# Mutating a minibinder against an SLH domain-containing protein

The target is an SLH domain-containing protein from *Tissierella pigra*, possibly just one domain of it.

Target sequence: MKGEREMDKIKCMKKVIEVMLDGKEPKYLDFEEYIPETQDFAQLLYEMQENGYIKGFDFARAKGKPSIPFIDKDAKVTDLGIKFYKN

Starting binder sequence: NSLRIGANNMSPEETLREVRDGLEEQARKYPDEESIESFRRILEKKEERFKEEGKEAVADDLREIIEILKKIQEKPGVDPGEALKELVANMQ

Every structure and outcome here comes from a model's prediction, not from an experiment.

## E53V

How would E53V change the binder's engagement with the target?

It weakens predicted engagement. Binder E53, in helix 2, forms a salt bridge with target K73, which uncharged valine cannot keep. That loss may be the cause, though the mutant cannot be placed reliably on the target. The starting design remains the parent sequence, which changes only when a mutation improves on it.

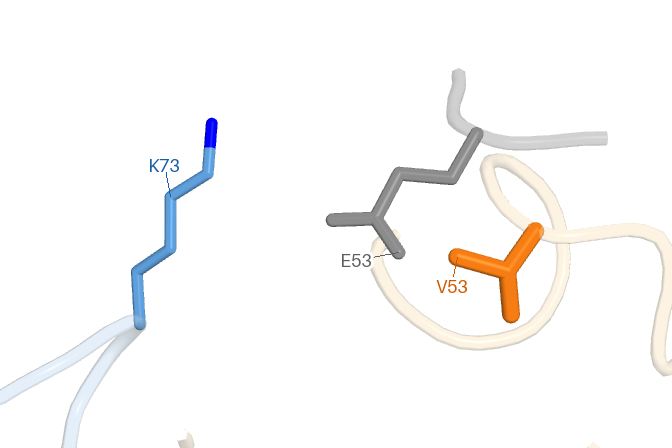
E53V beside target K73, with the old side chain in gray, the new one in orange and the target in blue. Only one of the repeated predictions is pictured each time, with dashes for its possible hydrogen bonds; a bond that most other predictions lack is treated as absent in the text.

## K45Y

Would K45Y be a gain or a loss for binding?

A predicted loss. Binder K45, in helix 2, pairs with the negative charge of target D58. The mutant's bound position is uncertain, but a neutral aromatic ring is probably a poor substitute for that salt bridge.

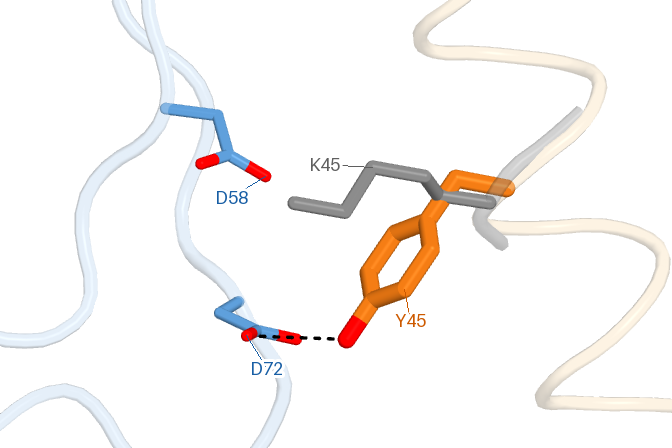
K45Y with target D58 and D72.

## E18R

Does E18R make a better or a worse binder?

A far worse one, by prediction. Binder E18, in helix 1, rests against target F70 and hydrogen-bonds to the backbone of I71, close to the like charge of target E25. Arginine could relieve that repulsion, but may disturb a backbone bond on which this parent sequence depends. No dependable complex emerges to confirm this.

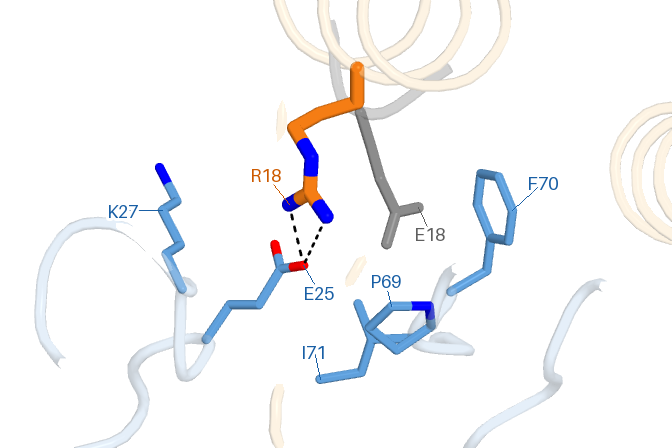
E18R with target E25, K27, P69, F70 and I71.

## G22I

Does G22I raise binding?

It doesn't; predicted binding falls sharply. Binder G22, in helix 1, only grazes target I68. A branched side chain may crowd a spot where glycine lets the helix sit close, although the mutant's placement is too uncertain to show a clash.

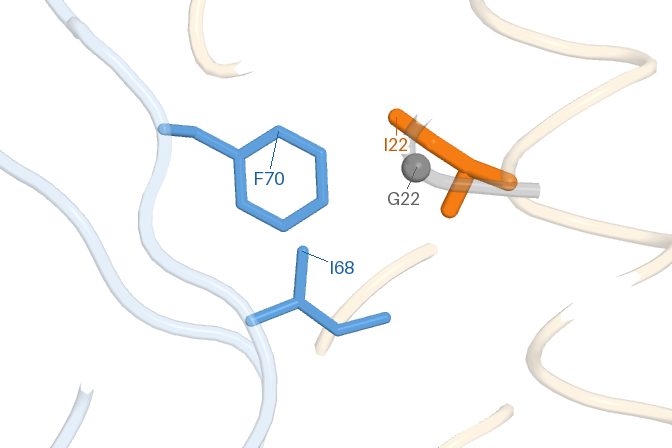
G22I with target I68 and F70.

## F39Y

How would F39Y affect engagement?

It is expected to weaken it. Binder F39, in helix 2, lies against target F70. Tyrosine adds a hydroxyl that may be costly to bury in this nonpolar contact, and the model no longer settles on a binding arrangement.

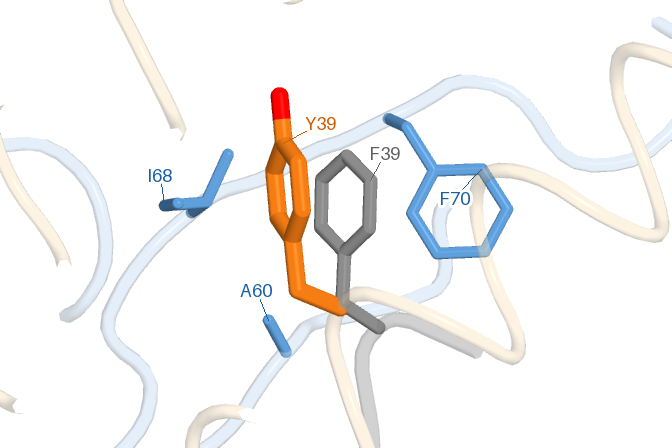
F39Y with target A60, I68 and F70.

## S35W

Is S35W a gain or a loss?

A large computed loss. Binder S35, in helix 2, hydrogen-bonds to the backbone of target R61 and touches A62. Tryptophan is probably too bulky for so close an approach, though there is no trustworthy structure to check.

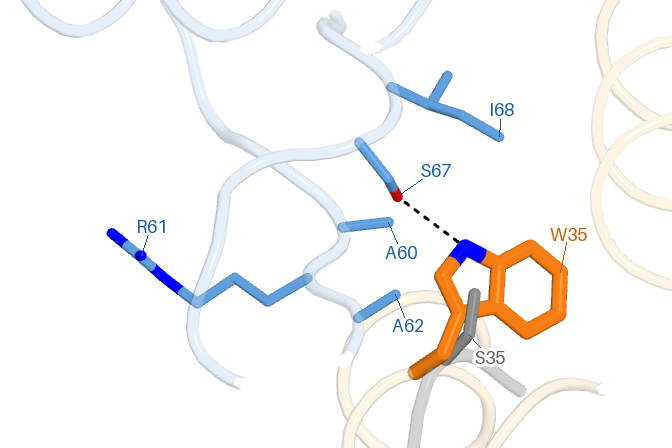
S35W with target A60, R61, A62, S67 and I68.

## R49S

Would you expect a better or a worse binder from R49S?

A worse one, the model says. Binder R49, in helix 2, forms a salt bridge with target D72 and leans on K73. The new contacts are unresolved, but serine has neither arginine's charge nor its reach, which likely matters.

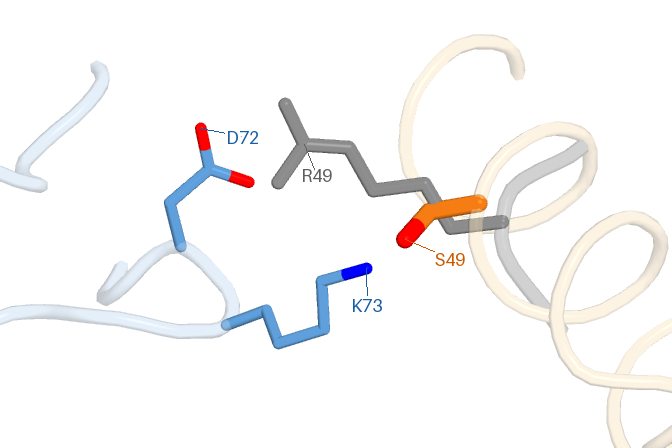
R49S with target D72 and K73.

## N8E

Can you say whether N8E raises binding?

It doesn't; predicted binding is about flat. Binder N8, in a loop, sits against target A75, whereas glutamate only brushes G23, K73 and D74. Binder R49 also loses its salt bridge to target D72. The contacts don't explain why this costs so little, and the mutation is not kept.

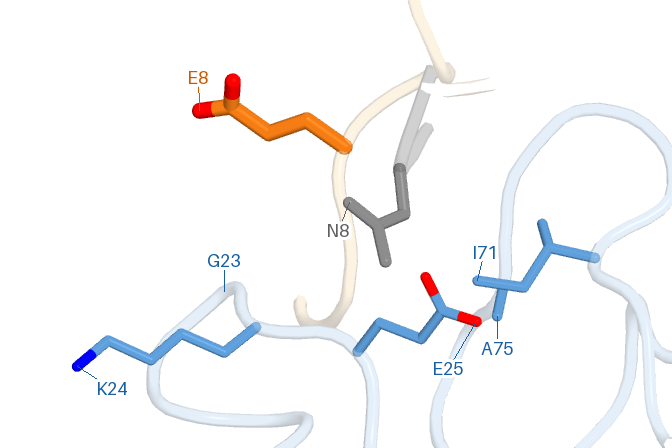
N8E with target G23, K24, E25, I71 and A75.

## E18L

What would E18L do to engagement?

It weakens modelled engagement greatly, leaving no clear bound arrangement. Leucine removes the repulsion with target E25, but its side chain cannot hydrogen-bond to the I71 backbone. Together with E18R, this suggests that glutamate's contacts outweigh its awkward charge in this parent sequence.

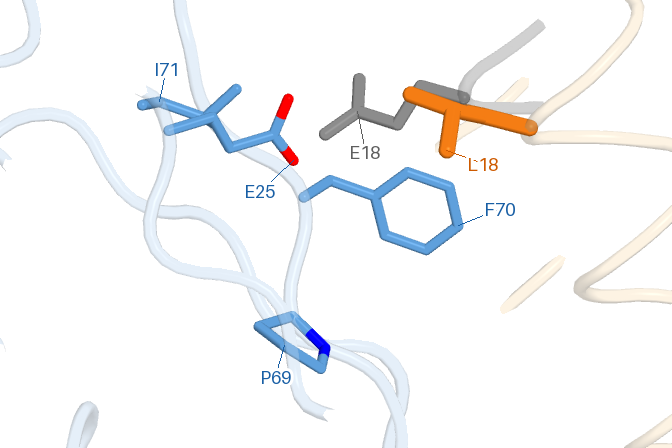
E18L with target E25, P69, F70 and I71.

## R49A

Would binding gain or lose from R49A?

It is predicted to lose. Like serine, alanine cannot form the salt bridge to target D72, and the binder's position becomes uncertain. Both short replacements, polar and nonpolar, fall behind, which points to the value of arginine's charge or length.

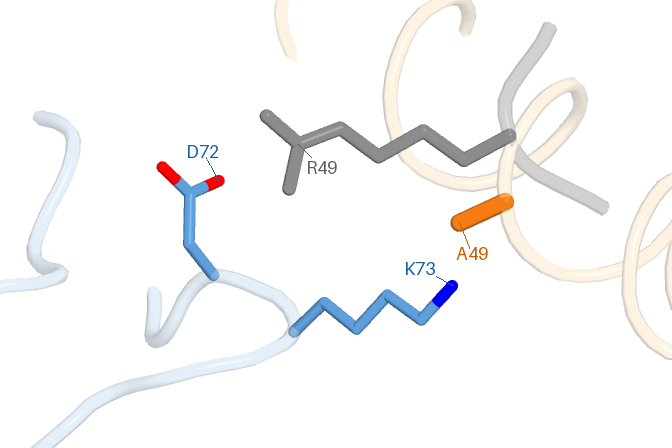
R49A with target D72 and K73.

## K45M

Is the binder better or worse with K45M?

Far worse, according to the model, which cannot place it with confidence. Methionine roughly keeps lysine's shape but lacks its charge. As with tyrosine, the missing salt bridge to target D58 is the likely cause.

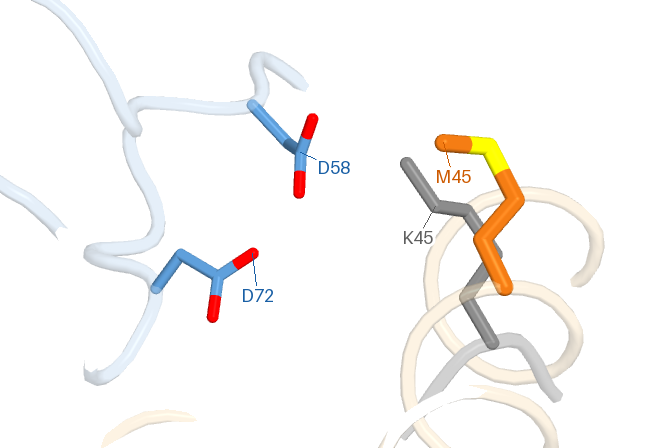
K45M with target D58 and D72.

## K29D

Does K29D increase binding?

It does, in the prediction. Binder position 29, in helix 1, hydrogen-bonds to target T38 as either lysine or aspartate. The gains lie elsewhere: binder D21 forms a salt bridge with target K27, and binder R49 bonds to the backbone of target D72. The shorter, acidic side chain may let the helices seat differently. K29D joins the parent sequence.

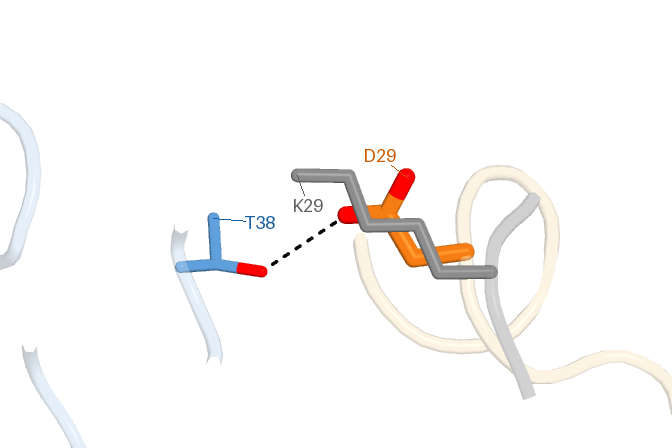
K29D with target T38.

## F39Y on the K29D background

How would F39Y change engagement now?

It weakens predicted engagement severely. Binder F39 here contacts target I68 as well as F70, while the tyrosine version has no reliable fit. Setbacks on both backgrounds suggest that this hydrophobic patch accommodates a hydroxyl poorly.

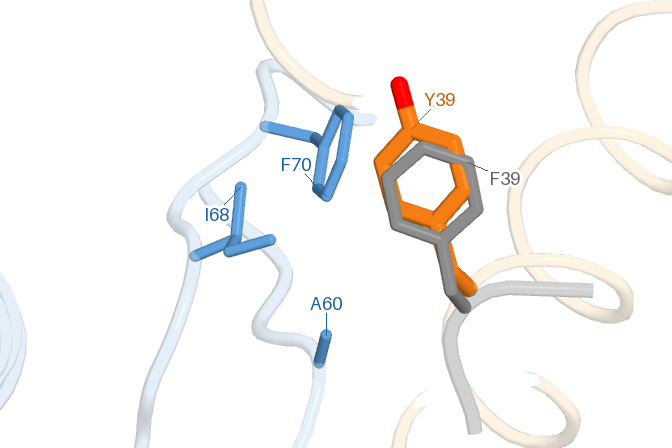
F39Y with target A60, I68 and F70.

## N8I

Would N8I be a gain or a loss?

A predicted gain. In the parent sequence, binder N8 only skims target K73 and D74. Isoleucine nestles against target M20, G23, K24, I71 and A75, and its backbone hydrogen-bonds to that of A75. Binder G6 adds a backbone bond with target V77, and binder S38 gains contact with target R61.

A branched hydrophobic side chain seems to anchor the loop in a way that asparagine and glutamate do not. The parent sequence becomes N8I/K29D.

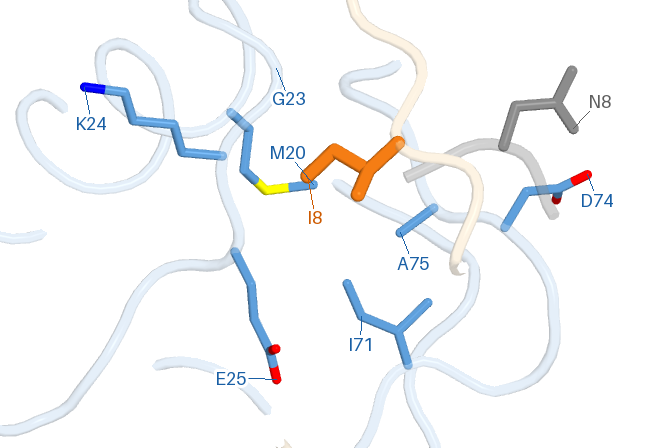
N8I with target M20, G23, K24, I71 and A75.

## E18R on the N8I/K29D background

Does E18R turn this design into a better or a worse binder?

Neither; it is predicted to stay comparable. Arginine replaces the repulsion from target E25 with a salt bridge, keeps contact with F70 and bonds to the backbone of P69 instead of I71. However, binder D21 loses its salt bridge to target K27, perhaps cancelling the benefit. The better-anchored parent sequence may explain why a once damaging mutation is now tolerated. E18 stays.

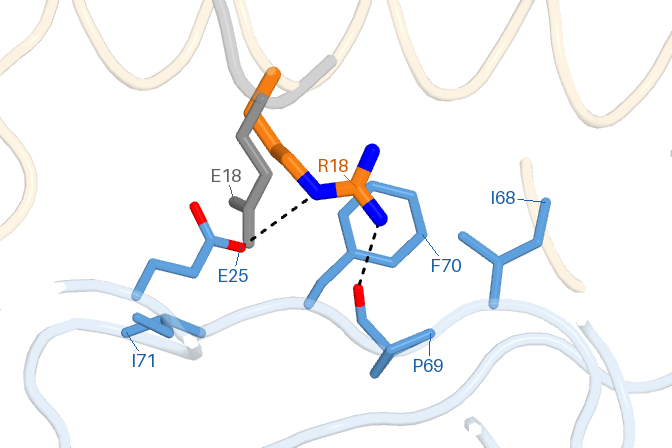
E18R with target E25, I68, P69, F70 and I71.

## Q26M

Does Q26M raise binding?

It does, as computed. Binder position 26, in helix 1, touches target I68 before and after, and methionine is plausibly the better partner for that nonpolar side chain. Binder E34 also gains contact with target R61 and A62 and a hydrogen bond to the K63 backbone, so the benefit may be partly indirect. The parent sequence is now N8I/Q26M/K29D.

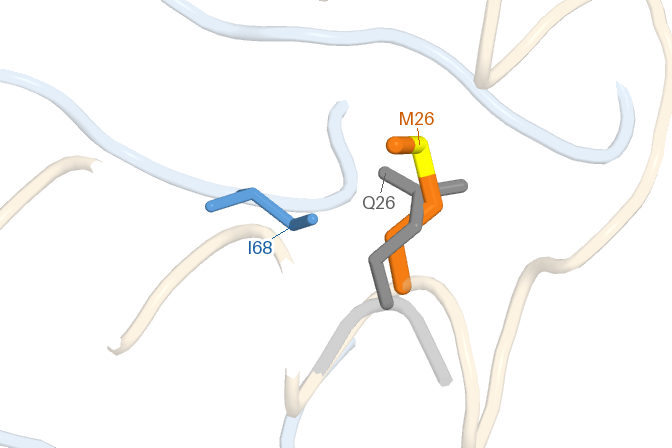
Q26M with target I68.

## M10L

How would M10L alter engagement?

It strengthens predicted engagement. In the binder's loop, leucine keeps methionine's contact with target I71 but loses a backbone hydrogen bond with K73. Binder N9 gains a bond to the backbone of target D74, while binder I8 parts from target I71 and binder E53 loses its salt bridge to target K73. These mixed changes don't readily explain the improvement. M10L is carried forward.

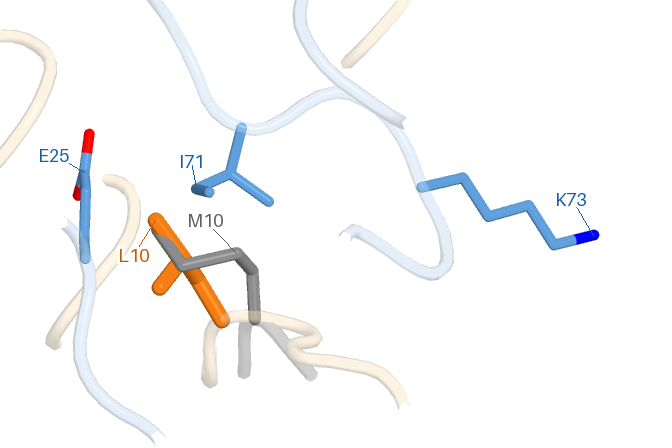
M10L with target E25, I71 and K73.

## I5M

Is I5M a gain or a loss for binding?

Neither one, by prediction. In the parent sequence, loop residue I5 makes only glancing contact with target L21, and methionine is just as loosely associated with target K76. Neither seems to contribute much, and I5 stays.

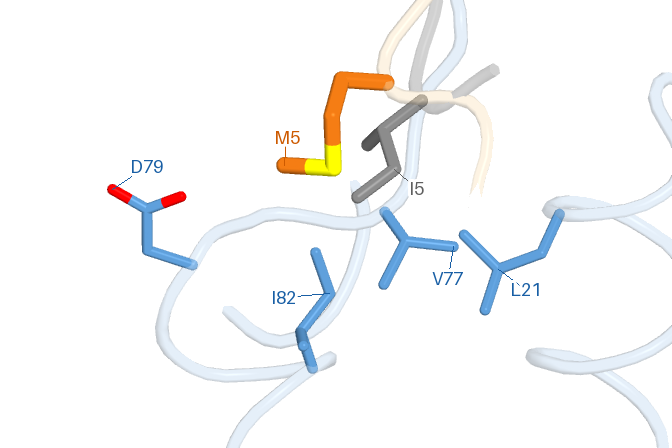
I5M with target L21, V77, D79 and I82.

## N8I/M10L/Q26M/K29D

Which design comes out best overall?

The one carrying N8I/M10L/Q26M/K29D, which is predicted to bind far better than the start and has a confidently modelled interface.

Final binder sequence: NSLRIGAINLSPEETLREVRDGLEEMARDYPDEESIESFRRILEKKEERFKEEGKEAVADDLREIIEILKKIQEKPGVDPGEALKELVANMQ

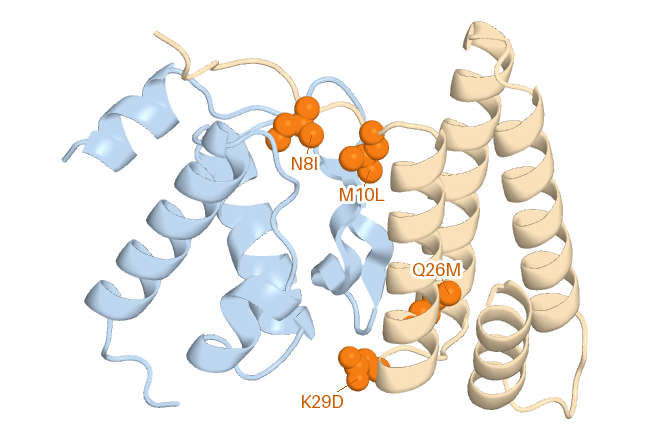
The final complex, with the target in pale blue, the binder in pale orange and the side chains of N8I/M10L/Q26M/K29D as orange spheres.

What does this target want from a binder?

The predictions favor hydrophobic cover for the target strand bearing I68, F70 and I71, supplied by binder F39, L10 and the untested I42. They also favor methionine at binder position 26 and isoleucine at 8, where the loop meets target M20 and A75.

Polar contacts surround this core. Long, positive side chains at binder positions 45 and 49 suit target D58 and D72. Binder E25, D29 and Y30 hydrogen-bond to target T38, binder D21 pairs with target K27, and binder N9, E18, E34, S35, S38 and K46 bond to the target's backbone.

The predictions disfavor bulk at binder positions 22 and 35, a hydroxyl on F39, leucine at 18 and neutral replacements at 45 or 49. Other preferences depend on context: E18R goes from harmful to tolerated, and although E53V sets back the starting design, the final one does without the E53 salt bridge.